Mutating a minibinder against a Clostridium DUF6483 protein

The target was a DUF6483 family protein from Clostridium: MFEQDYIMRLIKNMITMTLKIFCDIDTKSPCMELLENEQSKNILSELIELIDYGQINEAENKLFKIYESKNKDYLKLALLFYSHLNEKDDDFLEKNNFTRDEIKVGLKDIMSMYGLSNFARVLLQDI

The starting design was an 80-residue minibinder: MSREERRRRLEELKREMLELVRDDPEAAREVSRLADEVIAARGPVDPDILVRLFRIVREAFGPTPQLESIKLRLFDVLAQ

This is the structural model for those sequences.
């Protein structure tokens, strides 16, 4: 089993299962249309631009500063952020001072903010 | 938690979901069947069973804070 490929699939599964169970969205291709709020779409577009420009840590810091615990769009926004980041290969992440494991850590932090730590643990039982 | 307490908590969650869908006999049958699969599971529960279970309740009753509470409590039980 290729460890890099496994971690990418694990992250994708965490995102898609969180969308399915807690956002009521059944999709394999998370996209900006999942956001209901135009402000949320603008925020995500800005963060994606930072990622693509190579400012991954700045983008993640901004994501966490924007946190609103009761905003349903924020959870979707964060999941979409990490979905986009997970599509980058390891060379891109490393070049920009980031790692695939940090994607998993960031997702777990977001899920903890929403009381989903036990759900995340259930998804990770096979690791 | 003991196996007996785990079963008790899962049976309680099953009853709560059945109450939400009480006016939809087909939804109630499917909720009962899927919840029983979760209760009878001897190892990790297939996440697709959980997705289907929650979707049936949502489609029959609607998205509510009560359903969200049930989801969280179910995963609290399953994580132990």

The site combined two stretches of the target. One supplied the hydrophobic M17, I21 and F22, along with K20 and an acidic loop bearing D24 and D26. The other, from G115 to D126, added the hydrophobic L116, F119, V122 and L123 among polar residues such as N118 and R121.

The binder met this surface with its third helix (V51, F54, R55 and R58) and its fourth (E68, K71, L72, F75, D76 and A79). Each mutant was made from the best design so far, called the baseline, and compared with it. Every structure here, like every gain, loss or tie, was computed rather than measured.

The first mutant was L72H+F75K. The binder's L72 had rested against target F22, while F75 had nestled among I21, F22, F119 and V122. The pair was flagged for a large predicted loss of affinity. No reliable bound arrangement emerged. Putting polar side chains against an oily surface was probably costly, though the blame could not be divided between them.

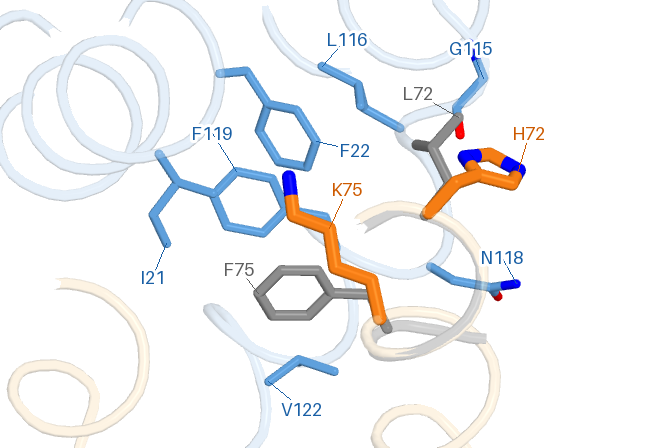
L72H+F75K laid onto the earlier pose, with old side chains gray, new ones orange and target residues, including I21, F22, F119 and V122, blue. Each close-up shows one of several predicted models, with close polar atoms joined by dashes; only those that persist from model to model count as bonds in the text.

A79P changed an alanine near the end of the fourth helix, which had touched target N118 and hydrogen-bonded through its backbone to R121. Carrying A79P, the binder was predicted to bind far worse than the baseline. It could not be placed with confidence. Proline lacks the backbone amide hydrogen that helices rely on, so it may have distorted this last turn.

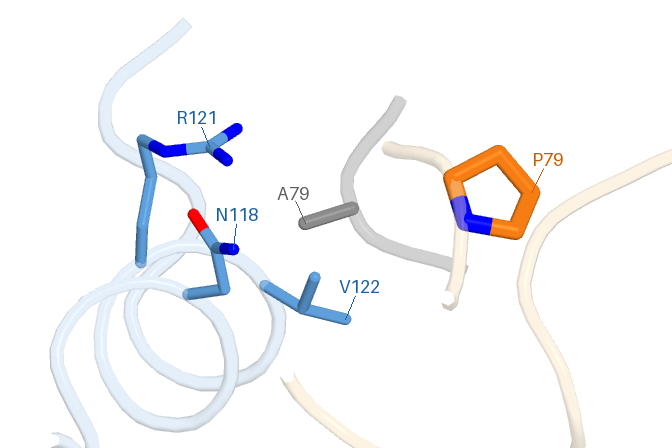
A79P beside target N118, R121 and V122.

F75M+A79L put a flexible methionine in place of the ring on the target's hydrophobic patch and enlarged the alanine beside target N118. Following these mutations, the modelled complex was much less stable. Its geometry was uncertain, leaving both the missing ring and crowding at binder position 79 as possible causes.

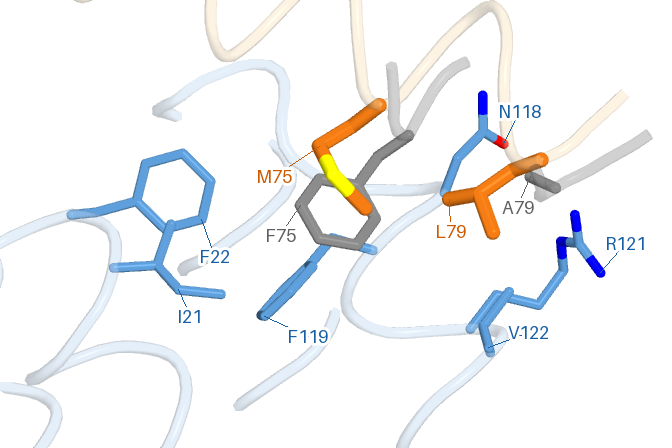
F75M+A79L with target I21, F22, N118, F119, R121 and V122.

P63S+L74V altered a loop proline and a fourth-helix leucine, neither in steady contact with the target. The computed binding call was a gain, and this mutant became the baseline. S63 only grazed target D24 and V74 made no lasting contact, but elsewhere the binder's P44 settled against target D126. A subtle shift in the binder's shape may have helped, although the contacts did not single out either mutation.

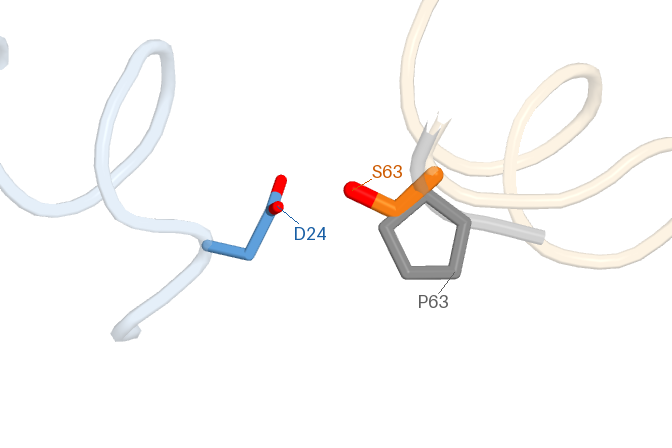
P63S near target D24.

Next came K71H+F75L. Alongside the hydrophobic contacts of F75, the binder's K71 had formed a salt bridge with target D24, hydrogen-bonded to the backbone of I21 and leaned on F22. This mutant was predicted to associate far less readily than the baseline. No convincing complex formed. Histidine is shorter than lysine and mostly neutral, and leucine is smaller than phenylalanine, so either could have loosened the fit.

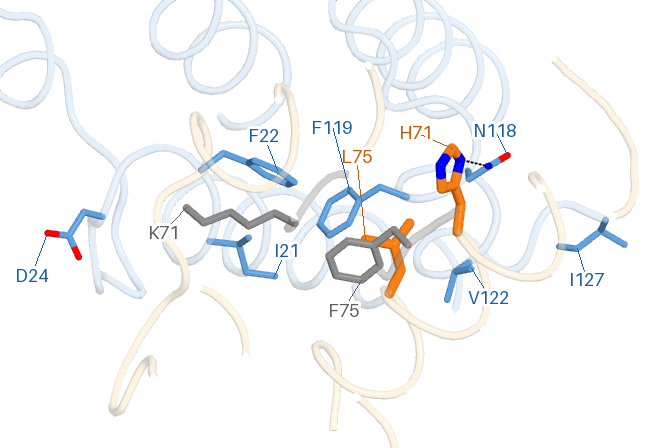
K71H+F75L with target I21, F22, D24, F119 and V122.

P47Y+D76K replaced a third-helix proline that had brushed target M17 and a fourth-helix aspartate that had hydrogen-bonded to target N118. Relative to the baseline, the pair was expected to be highly detrimental to binding. Y47 reached target V122 and L123, but K76 scarcely met N118, and the binder's P44 left D126. The lost hydrogen bond or the bulk of tyrosine may have outweighed the new packing.

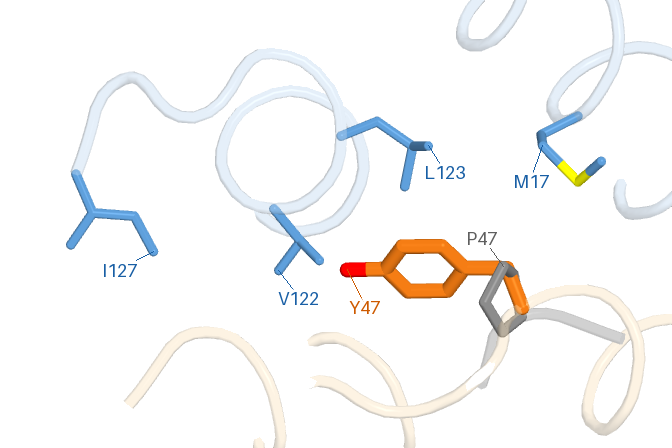
P47Y with target M17, V122 and L123.

D48Q removed a negative charge from a third-helix position that had no steady partner on the target. It was flagged for a predicted loss of affinity. The glutamine made only glancing contact with target M17 and K20. The aspartate may have offered some longer-range attraction to K20, but the contacts gave no clear explanation.

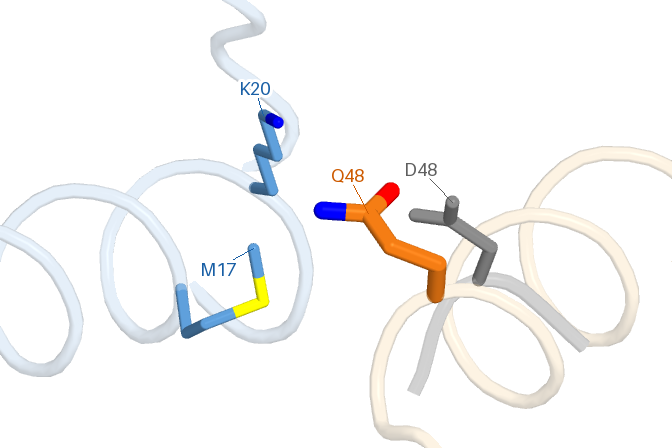
D48Q near target M17 and K20.

L72M exchanged the branched leucine lying against target F22 for a longer, unbranched side chain. With this mutation, the binder was predicted to bind worse than the baseline. M72 lay against target G115 and L116 instead, and the binder's P44 lost its contact with D126. Hydrophobicity alone was apparently not enough, perhaps because leucine's shape suited F22.

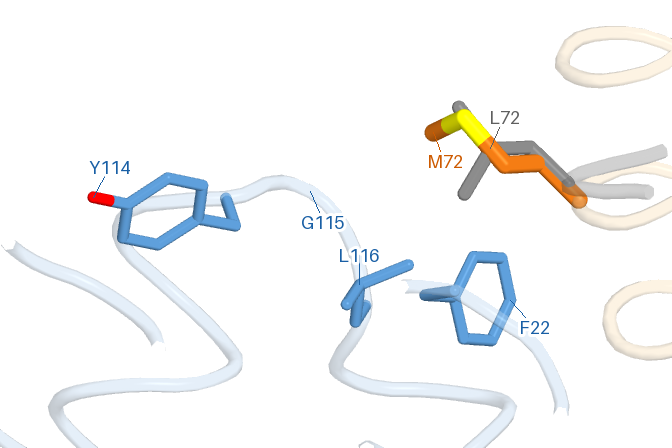
L72M among target F22, Y114, G115 and L116.

F75M, now on its own, replaced the ring that sat among target I21, F22, F119 and V122. Following the swap, the computed complex was far less stable. There was no trustworthy pose to inspect. Since methionine is also hydrophobic, the result suggested that the ring's breadth and rigidity mattered.

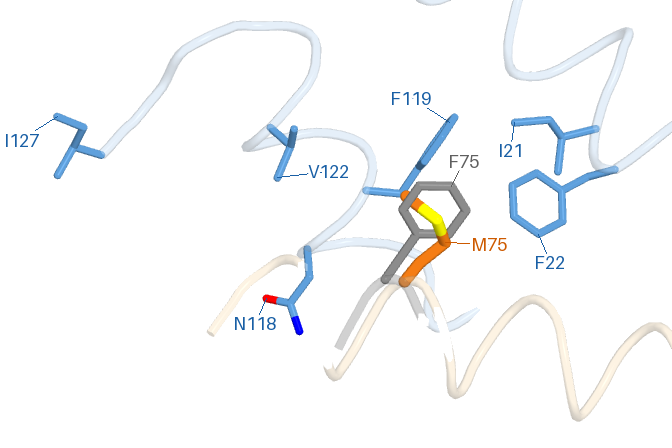
F75M facing target I21, F22, F119 and V122.

R42D+K71H reversed the charge of a loop residue with no steady target contact and replaced the lysine that held target I21, F22 and D24. The predicted binding call was a large loss. The binder found no well-defined position. Losing the lysine's interactions was a plausible cause, but an effect of R42D on the binder itself could not be excluded.

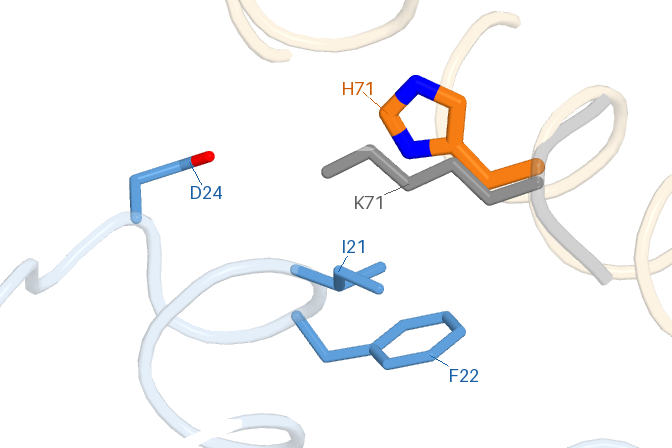
K71H laid onto the earlier pose, beside target I21, F22 and D24.

P47M put methionine in place of the third-helix proline that lightly touched target M17. The mutant was predicted to associate more readily than the baseline, so P47M was carried forward with P63S+L74V. M47 packed against target V122 and L123, although the binder's P44 no longer met D126. The flexible, nonpolar chain probably extended the hydrophobic interface. Tyrosine had reached the same residues, but only together with D76K, so the two could not be compared fairly.

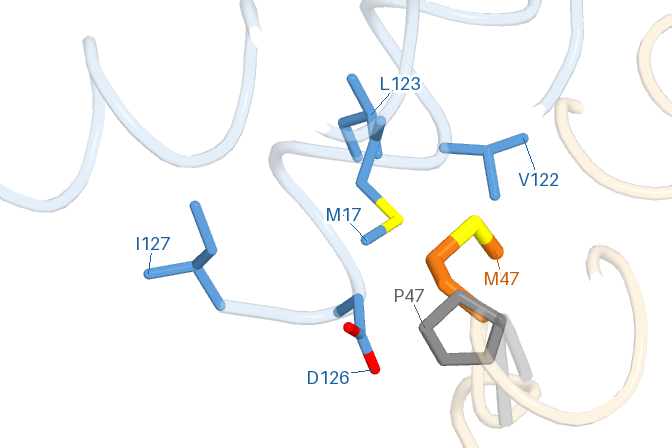
P47M with target M17, V122, L123 and D126.

S63D placed an acid at the loop position where serine had grazed target D24. It was expected to be roughly neutral for binding, and the baseline kept its serine. D63 sat near the like-charged D24, while the binder's E68 was no longer close to that residue. One repulsion may simply have replaced another.

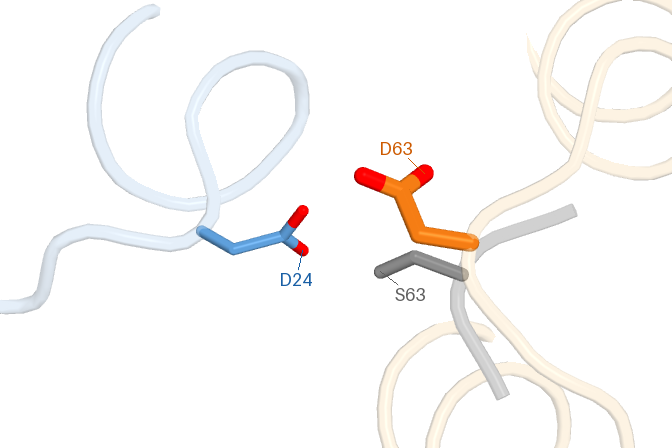
S63D near target D24.

F75N substituted a small polar amide for the ring contacting target I21, F22, F119 and V122. The flag here was a large predicted drop in affinity. N75 hydrogen-bonded to the target backbone at G115, N118 and F119 and touched L116, while the binder's M47, L50 and V74 gathered against F119. However, binder L72 lost F22, and D76 and A79 lost N118. The new contacts apparently could not repay the loss of a buried ring and its neighbors' interactions.

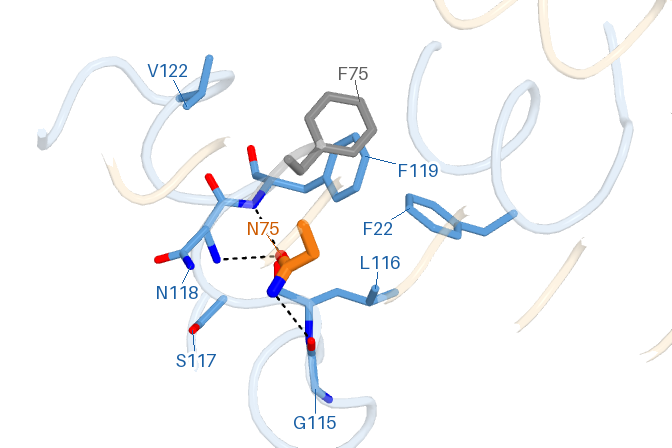
F75N with target F22, G115, L116, N118, F119 and V122.

R55K kept the positive charge of a third-helix arginine that had formed a salt bridge with target D26. Carrying R55K, the binder was predicted to bind much like the baseline, and the mutation was not kept. The lysine had no steady target contact, suggesting that the bridge contributed little, as is common where water competes for the charges.

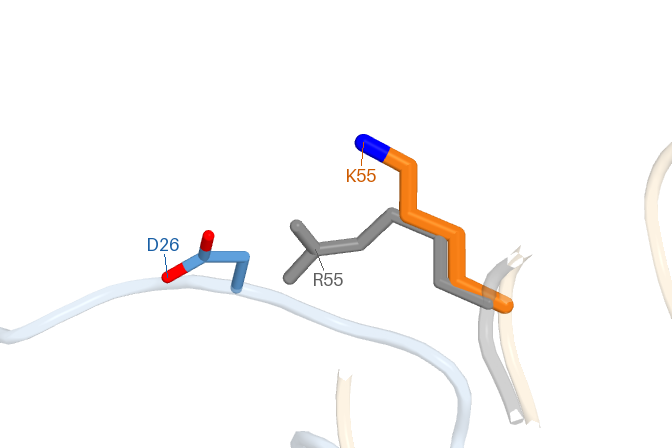
R55K near target D26.

F75K, without an accompanying mutation, put a positive charge where the ring had met the target's hydrophobic patch. Following this change, the modelled complex was much less stable. No dependable pose was found, probably because burying a charge among nonpolar residues is expensive. The first mutant's result therefore said little about L72H.

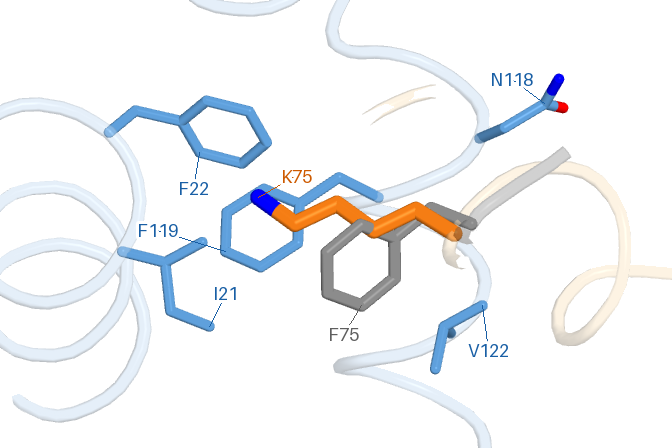
F75K laid onto the earlier pose, with target I21, F22, F119 and V122.

V51T swapped a methyl group for a hydroxyl on the third-helix valine that rested against target K20 and I21. The computed binding call was a loss. Threonine kept the contact with K20 but gave up I21. Because the two side chains are nearly the same size, the added polarity was the likely problem.

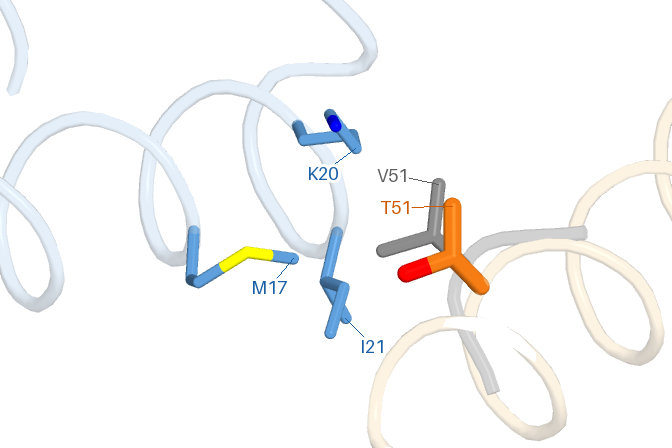
V51T beside target M17, K20 and I21.

E68A+L78I changed two fourth-helix residues, a glutamate close to the like-charged target D24 and a leucine that skimmed V122 and Q125. This mutant was predicted to associate less readily than the baseline. A68 made no steady contact, I78 pressed against V122, and the binder's M47 lost target L123. Any relief from charge repulsion may have been outweighed by disturbed packing, but neither mutation was tested alone.

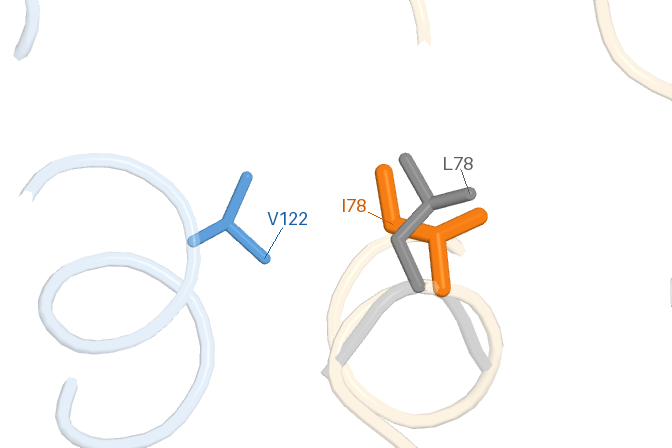
L78I beside target V122.

E68D+K71E shortened that same glutamate and reversed the charge of the lysine engaging target I21, F22 and D24. The pair was expected to be strongly detrimental to binding. The binder adopted a different pose, with D68 forming a salt bridge to target R121 and touching V122, and E71 hydrogen-bonding to N118. Acids at both positions may have made the original placement beside D24 unfavorable.

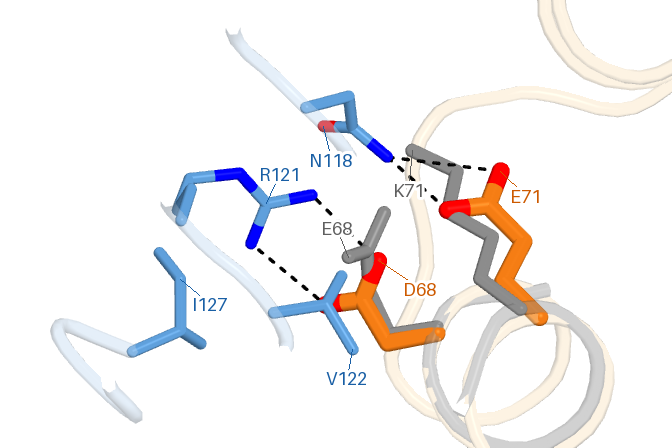
E68D+K71E with target N118, R121 and V122, the earlier binder laid onto the mutant's pose.

F75L put a branched hydrophobic side chain in place of the ring among target I21, F22, F119 and V122. It was flagged for a large predicted loss of affinity. The binder could not be positioned reliably. Like methionine, leucine probably lacked the broad, flat surface needed to span both stretches of the site.

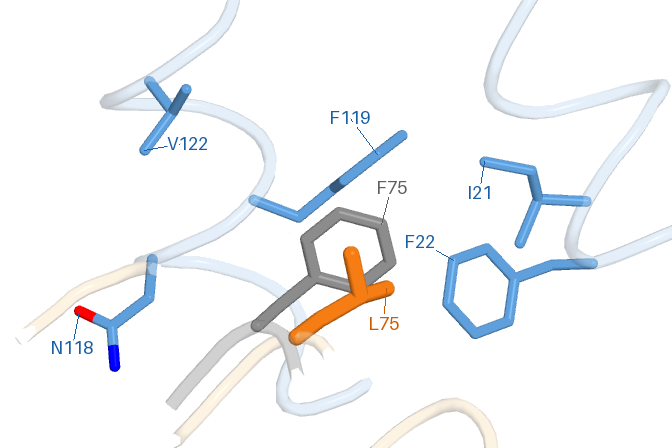
F75L facing target I21, F22, F119 and V122.

The best design overall was P47M+P63S+L74V, which had a confidently modelled interface and was predicted to bind far better than the start: MSREERRRRLEELKREMLELVRDDPEAAREVSRLADEVIAARGPVDMDILVRLFRIVREAFGSTPQLESIKLRVFDVLAQ

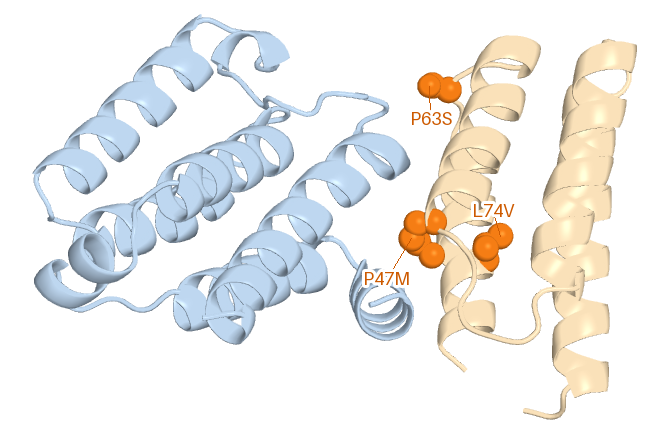
The whole final complex, with the target pale blue, the binder pale orange and the side chains of M47, S63 and V74 as orange spheres.

Against this target, the predictions favored a hydrophobic center built on the binder's F75, spanning target I21, F22, F119 and V122. Methionine, leucine, asparagine and lysine each fared far worse there. Around that ring, the preferred side chains were nonpolar: leucine at 72 against target F22, valine at 51 against K20 and I21, and methionine at 47 reaching V122 and L123. The binder's F54 also lay against I21 but was never varied.

At the polar edges, the favored design kept K71 for target D24 and the I21 backbone, and D76 and a small A79 for target N118, although K71 and D76 were only ever changed alongside other residues. The salt bridge from binder R55 to target D26 appeared dispensable, and P63S+L74V helped as a pair while making little direct contact. The predictions argued against polar or charged groups in the hydrophobic center, proline at binder position 79, and acids at both 68 and 71 facing the target's acidic loop.